Mutating an antibody Fv against a bacterial DUF2442 domain

A tryptophan in a surface loop was the most distinctive residue of the site on this target, a bacterial DUF2442 domain-containing protein. The binder was an antibody Fv, numbered here sequentially along each chain. Every structure and outcome below came from a computer prediction, and none from an experiment.

Target sequence: MIPRVITVKYLDYYKLRLTFEDNKKVEIDLKPYLWGEAFEPLKKIEYFKKVRIDETTGTIMWPNGTDLSPEFLYKQSQ

Starting antibody: VH: QVKLVESGGGVVQPGRSLRLSCEASGFTFSGGSTHWVRQAPGKGLEWVAVIYRAEEFKYYADSVKGRFTISRDNSKNTVFMQMDSLRAEDTAVYYCHRVRHDGPYLDSYWGQGTLVTVSS VL: DIQMTQSPSTLSASVGDRVTITCRASQSIDDDLAWYQQKAGKAPKLLIYKASSLESGVPSRFSGSGSETDFTLTISSLQPDDVATYYCQQIKSSPTTFGQGTKVEIK

Predicted structure:
Amino acid sequence: MIPRVITVKYLDYYKLRLTFEDNKKVEIDLKPYLWGEAFEPLKKIEYFKKVRIDETTGTIMWPNGTDLSPEFLYKQSQ
Amino acid sequence: QVKLVESGGGVVQPGRSLRLSCEASGFTFSGGSTHWVRQAPGKGLEWVAVIYRAEEFKYYADSVKGRFTISRDNSKNTVFMQMDSLRAEDTAVYYCHRVRHDGPYLDSYWGQGTLVTVSS
Amino acid sequence: DIQMTQSPSTLSASVGDRVTITCRASQSIDDDLAWYQQKAGKAPKLLIYKASSLESGVPSRFSGSGSETDFTLTISSLQPDDVATYYCQQIKSSPTTFGQGTKVEIK
């Protein structure tokens, strides 16, 4: 079972720092993954910064409800 | 296993209304978007509308703007399309198409379609 | 809106032939393009996403290439099971528009 994301912090550019409930910390550059119509708005930094934890799903989410799976995020290093 | 089932199609006269439903089952993930795509008999695919997880984010093709309304009911895991003031050119099979981008991957699921026939 | 122009409209080829279908966007869509196969009476099926990524379970004779505005779907050796209509779709922004379709037949 993949741990839930419990914190998200914007670093710079398209980079986030995530903490999972098992205390794993991940820094990820999301620029390569901002593709397709649902992610197009995220290319604007002001929109990208609006990321938050969705308590229902245990992952990060943006205002339109776009999210990324905890499985994908957990597998990222640093 | 993900499954999408459309319903609500039928034969109606011009000017009348129909409500289509797209019910999802077999999964519990959130996010992504749900689209209606239609195909007139013998014709190509035409994008009609989209709704995101956040319901206020929805968009329509110019050909249906003001007549069709897309909506969702999360408690029923269902997306709807209310079609008012139907015209002969709205005759088509209507597909529900669920799309989710997840890192480098795309999840793309189609329902079987539901036929709407608008004729006098 | 982004216009997608697909060609040819109809293509007739022999079993074993290399088949090429093209799709042109009216403006850059990066590589945000999907290809679908639709057999008569059935819903579309995803073949290729992100211009060149092969969907799981799709035969390797299918490939996609291109970026920006010009894209190609290739069937390296046409099989009877490939008789269908093929559509491109730009997935960069809503409205996520489709090409007109290419009907592939065996002569």

In the starting model, the target's Trp35 lay among heavy-chain His101 and Leu106 and light-chain Tyr49, Lys50 and Ile91. Nearby, the target's Glu37 made hydrogen bonds with both chains, while a second target loop, from Asn64 to Ser69, met the heavy chain. Each design was built on the current lead and compared with it, beginning with the starting antibody.

Design 1. The heavy-chain mutations R53N, H101F and G103A together came out behind in the prediction. Asn53 lay against the target's Met61, whereas arginine had touched Gly65. Phe101 spread along the target from Trp35 to Phe39, and Ala103 reached Tyr33 and Phe72, but both lost their hydrogen bonds to Trp35. Bonds to the target's Glu37, Asn64 and Ser69 also disappeared, perhaps outweighing a new one to Asp67. No single mutation could be blamed.

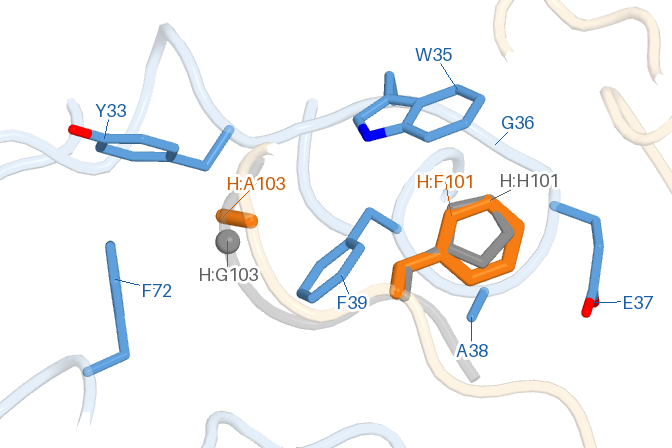
Heavy-chain H101F and G103A near target Tyr33, Trp35 to Phe39 and Phe72, with old side chains in gray, new ones in orange and target residues in blue. In every panel, a dashed line is a polar contact in that particular model; a bond that most other predictions lack is treated as absent in the text.

Design 2. With heavy-chain F57K, the antibody was expected to be a weaker binder. The phenylalanine had rested on the target's Asn64, but lysine found no lasting partner. Heavy-chain Arg53 also left the target's Gly65, and heavy-chain Ala54 lost its backbone hydrogen bond with Asn64. The ring may have steadied this part of CDR-H2 against the target loop.

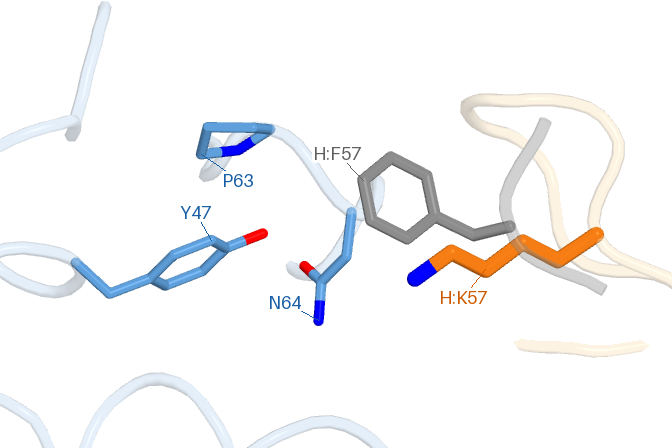
Heavy-chain F57K with target Tyr47, Pro63 and Asn64.

Design 3. Heavy-chain S30Y, in CDR-H1, came out ahead in the prediction and became the current lead. Serine had only grazed the target's Thr57 and Asp67, whereas tyrosine packed against Thr56 and Thr57. The larger side chain probably covered surface that serine could hardly reach. Light-chain Lys92 also gained a backbone hydrogen bond with the target's Glu37.

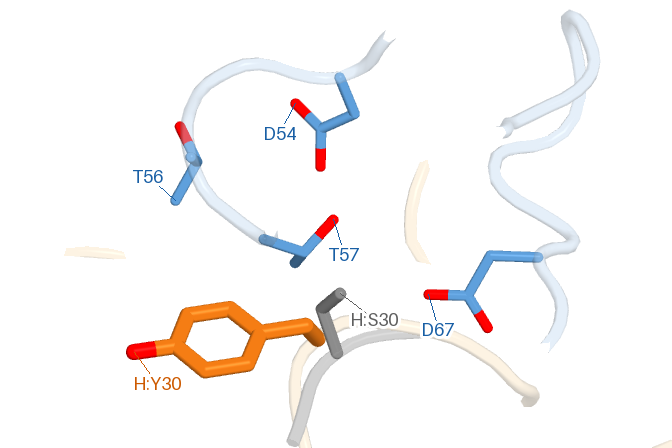
Heavy-chain S30Y with target Asp54, Thr56, Thr57 and Asp67.

Design 4. Heavy-chain A54L gave a design expected to bind more weakly. Leucine touched the target's Gly65 as well as Asn64, but the backbone hydrogen bond that alanine had made with Asn64 was gone. Such bonds require the main chains to approach closely, which a bulky side chain may have prevented.

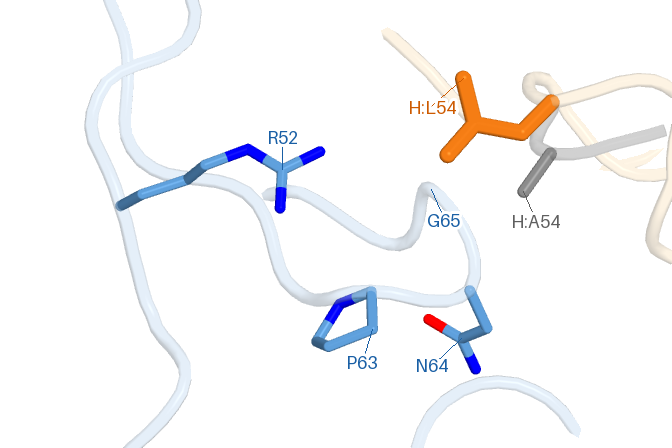
Heavy-chain A54L with target Arg52, Pro63, Asn64 and Gly65.

Design 5. Heavy-chain H101F, this time alone, was expected to make a stronger binder and was carried forward. Histidine had packed against the target's Trp35, Gly36 and Phe39, and phenylalanine extended this to Glu37 and Ala38. A nonpolar ring apparently suited this aromatic-flanked loop, even though light-chain Lys92 lost its backbone bond with Glu37. In hindsight, the setback in design 1 more likely arose from the accompanying mutations.

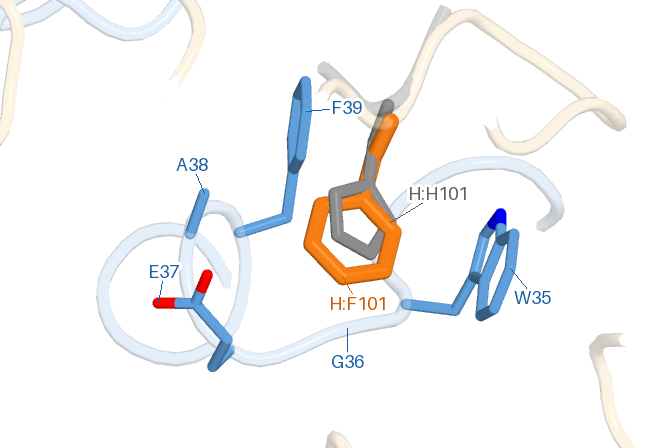
Heavy-chain H101F with target Trp35, Gly36, Glu37, Ala38 and Phe39.

Design 6. Combining heavy-chain S33I and D102L with light-chain I91L put the design behind in the prediction. Ile33 packed against the target's Glu37 in place of serine's hydrogen bond, and heavy-chain His35 bonded to that glutamate instead. Leu102 gave up the aspartate's hydrogen bonds to the target's Ser69. Light-chain Leu91 kept its backbone bond with Glu37 but no longer packed against Trp35. Either of these last two losses might have mattered, but they were not tested separately.

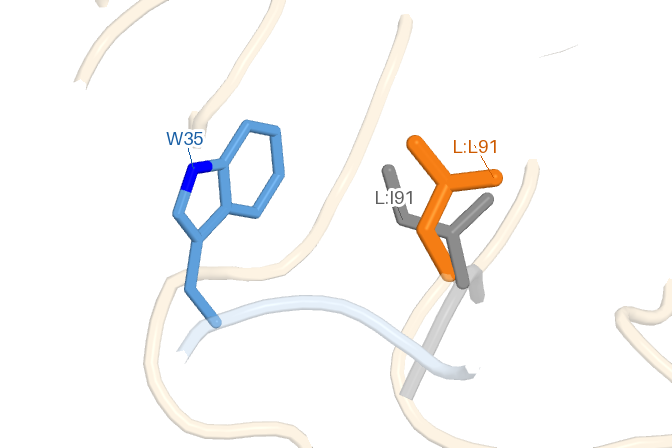
Light-chain I91L with target Trp35.

Design 7. Heavy-chain G103F, made with light-chain K50R and K92G, yielded a weaker predicted binder. Phe103 packed against the target's Tyr33, Trp35 and Phe72 but lacked glycine's backbone hydrogen bond to Trp35. Arg50 lay against Trp35 much as lysine had, while Gly92 forfeited a salt bridge with the target's Glu40. Hydrogen bonds to Glu37 and Ser69 were lost elsewhere. As in design 1, added packing at heavy-chain position 103 came with fewer polar contacts, although its own effect was not isolated.

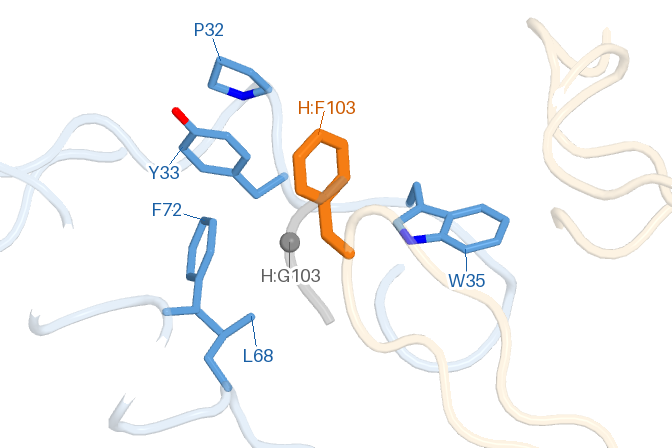
Heavy-chain G103F with target Pro32, Tyr33, Trp35, Leu68 and Phe72.

Design 8. Light-chain I91Y, in CDR-L3, fell behind the current lead in the prediction. Tyrosine preserved isoleucine's contacts with the target's Trp35 and Glu37 and added Gly36. However, heavy-chain Leu106 came away from Trp35, and heavy-chain Ser33 and Ala54 lost their hydrogen bonds to the target. The ring was probably too large for a space shared with the heavy chain.

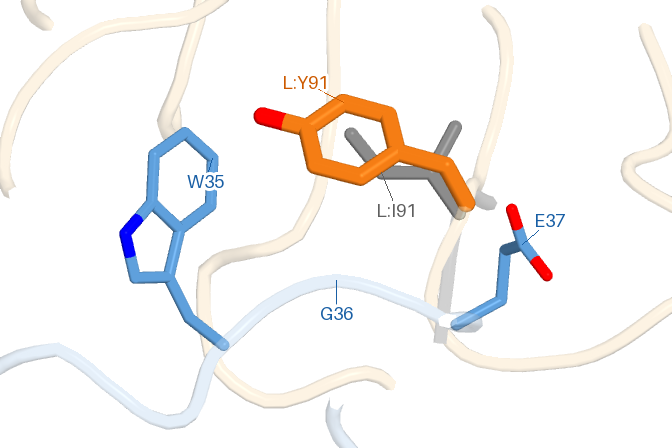
Light-chain I91Y with target Trp35, Gly36 and Glu37.

Design 9. The heavy-chain mutations S33L, A54G and D107F together came out ahead in the prediction, and all three entered the current lead. Leu33 packed against the target's Glu37 and Ala38, while heavy-chain His35 replaced serine as a hydrogen-bond partner for Glu37. Heavy-chain Tyr52 shifted its bond to the Glu37 backbone and touched Asn64. Gly54 kept the backbone bond with Asn64, and position 107 made no stable target contact before or after. Credit could not be divided, and a similar rearrangement around Glu37 had appeared in design 6 without an overall gain.

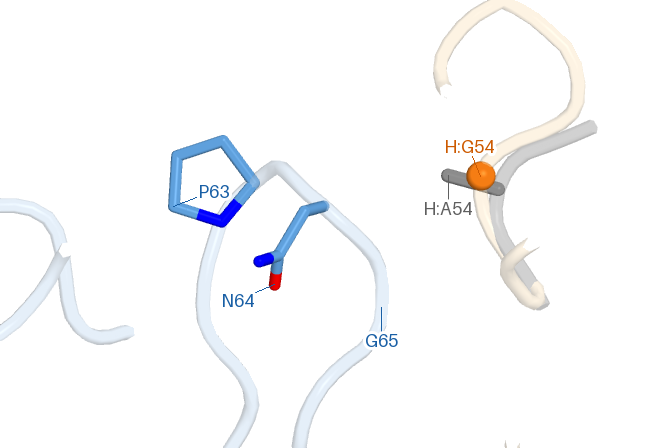
Heavy-chain A54G with target Pro63, Asn64 and Gly65.

Design 10. Heavy-chain Y52G left the prediction about level, and the lead was unchanged. Glycine lost tyrosine's hydrogen bond to the target's Glu37 backbone and its packing against Ala38 and Asn64. Heavy-chain Gly54 also lost its bond with Asn64. Heavy-chain Phe57 now reached Glu37 and may have compensated, but the contacts did not fully explain this tolerance.

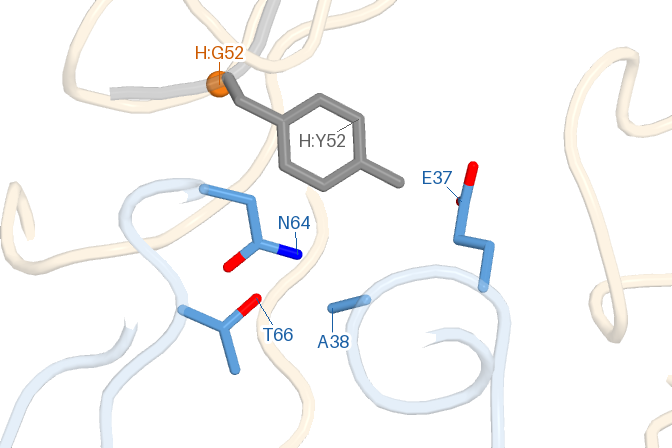
Heavy-chain Y52G with target Glu37, Ala38, Asn64 and Thr66.

Design 11. Light-chain S94R was expected to bind about as well as the current lead and was not kept. Serine had hydrogen-bonded to the target's Glu37, whereas arginine only brushed it. Light-chain Lys92 also lost the backbone bond with Glu37 that it had regained in the lead. An opposite charge nearby thus did not guarantee a salt bridge, and the serine's bond seemed dispensable.

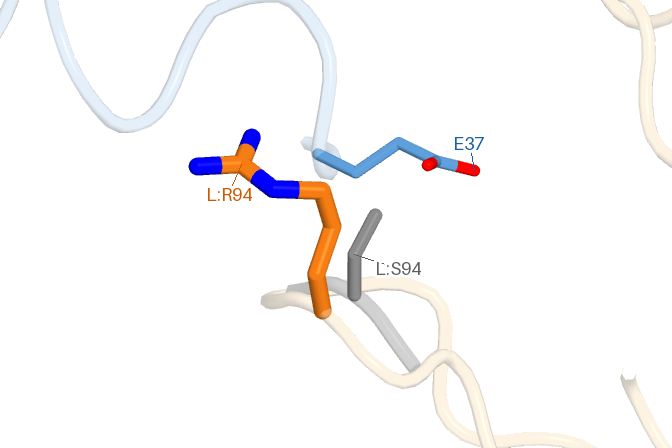
Light-chain S94R with target Glu37.

Design 12. Heavy-chain Y105F made no appreciable difference to the prediction and was set aside. Both rings made only glancing contact with the target's Trp35, so the hydroxyl presumably contributed little to the interface.

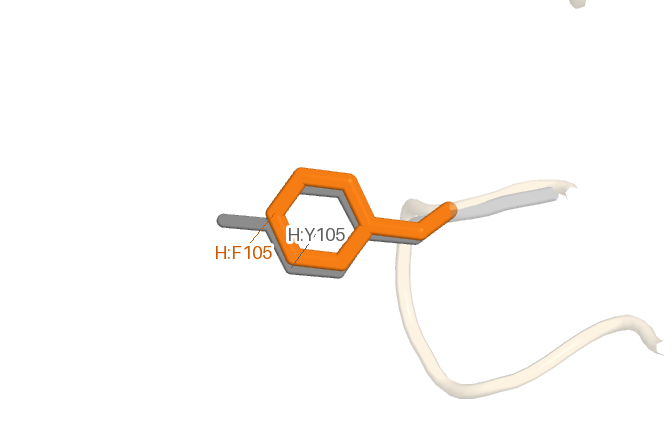
Heavy-chain Y105F, with no target residue close enough to be drawn.

Design 13. Heavy-chain L106P came out far behind in the prediction. Leucine had packed against the target's Trp35, but with proline the complex could not be modelled reliably, so no new contacts could be read. Proline restricts the backbone and lacks an amide hydrogen, and it may have distorted CDR-H3 besides removing the leucine's packing.

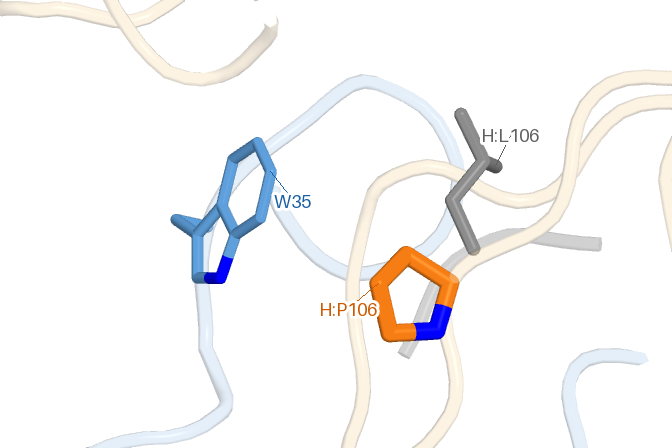
Heavy-chain L106P with target Trp35.

Design 14. Predicted binding was essentially unchanged by heavy-chain D102N, and aspartate was retained. Asparagine packed less against the target's Ser69 but kept the hydrogen bonds to its side chain and backbone. Together with the leucine in design 6, which lost those bonds, this suggested that hydrogen bonding mattered more here than negative charge.

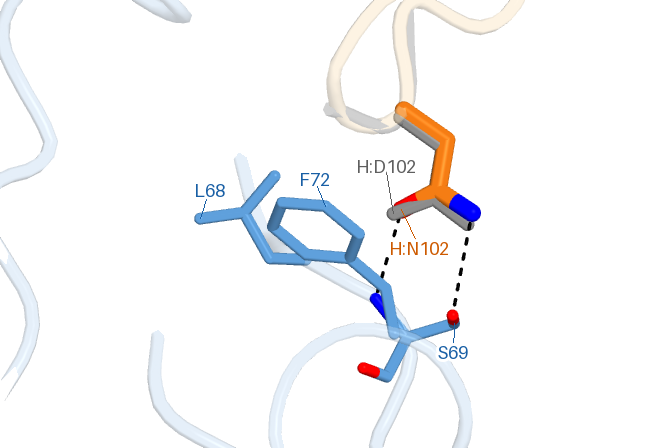
Heavy-chain D102N with target Leu68, Ser69 and Phe72.

Design 15. Heavy-chain Y52F tied roughly with the current lead in the prediction and was not adopted. Phenylalanine stayed against the target's Asn64 but lost the contact with Ala38 and the hydrogen bond to the Glu37 backbone. Since glycine had also been tolerated, neither hydroxyl nor ring appeared essential in this background.

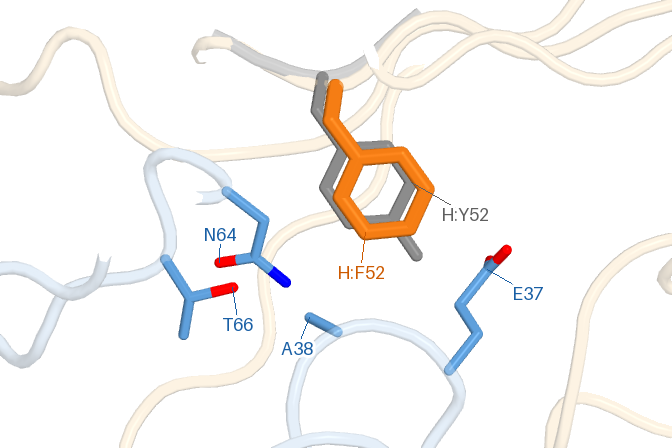
Heavy-chain Y52F with target Glu37, Ala38, Asn64 and Thr66.

The best overall was design 9, carrying heavy-chain S30Y, S33L, A54G, H101F and D107F with an unchanged light chain. It was expected to be a far stronger binder than the starting antibody, and its interface was modelled with confidence.

Final antibody: VH: QVKLVESGGGVVQPGRSLRLSCEASGFTFYGGLTHWVRQAPGKGLEWVAVIYRGEEFKYYADSVKGRFTISRDNSKNTVFMQMDSLRAEDTAVYYCHRVRFDGPYLFSYWGQGTLVTVSS VL: DIQMTQSPSTLSASVGDRVTITCRASQSIDDDLAWYQQKAGKAPKLLIYKASSLESGVPSRFSGSGSETDFTLTISSLQPDDVATYYCQQIKSSPTTFGQGTKVEIK

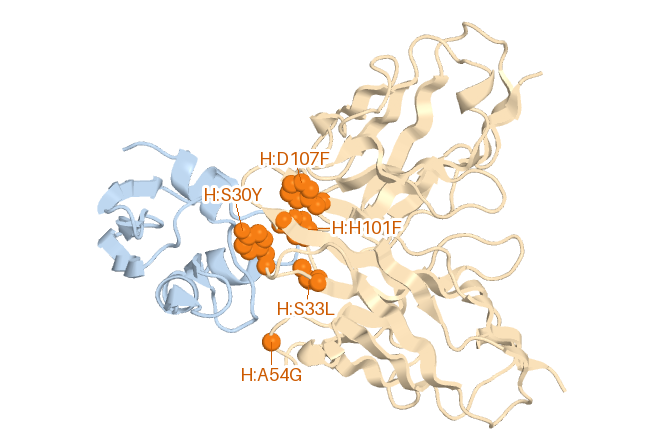
The final complex, with the target in pale blue, the antibody in pale orange and side chains that differ from the start as orange spheres.

The predictions favored a snug, largely nonpolar enclosure for the target's Trp35 loop, built from heavy-chain Phe101 and Leu106 and light-chain Ile91. The target's Glu37 accepted varied partners, ending with heavy-chain Leu33 against it and hydrogen bonds from heavy-chain His35 and the light-chain backbone. Along the target's Asn64 loop, the preferred heavy-chain residues were a small one at 54, a ring at 57 and a hydrogen-bonding aspartate or asparagine at 102. Heavy-chain Tyr30 added useful packing near the target's Thr57. Salt bridges from heavy-chain Arg100 to Asp67 and light-chain Lys92 to Glu40 were present in the best design, though neither was tested alone.

The predictions argued against proline at heavy-chain 106, lysine at heavy-chain 57, and extra bulk at heavy-chain 54 or light-chain 91. Less certainly, they favored keeping heavy-chain Gly103. Larger side chains fared best where they reached more target surface while leaving most neighboring hydrogen bonds intact.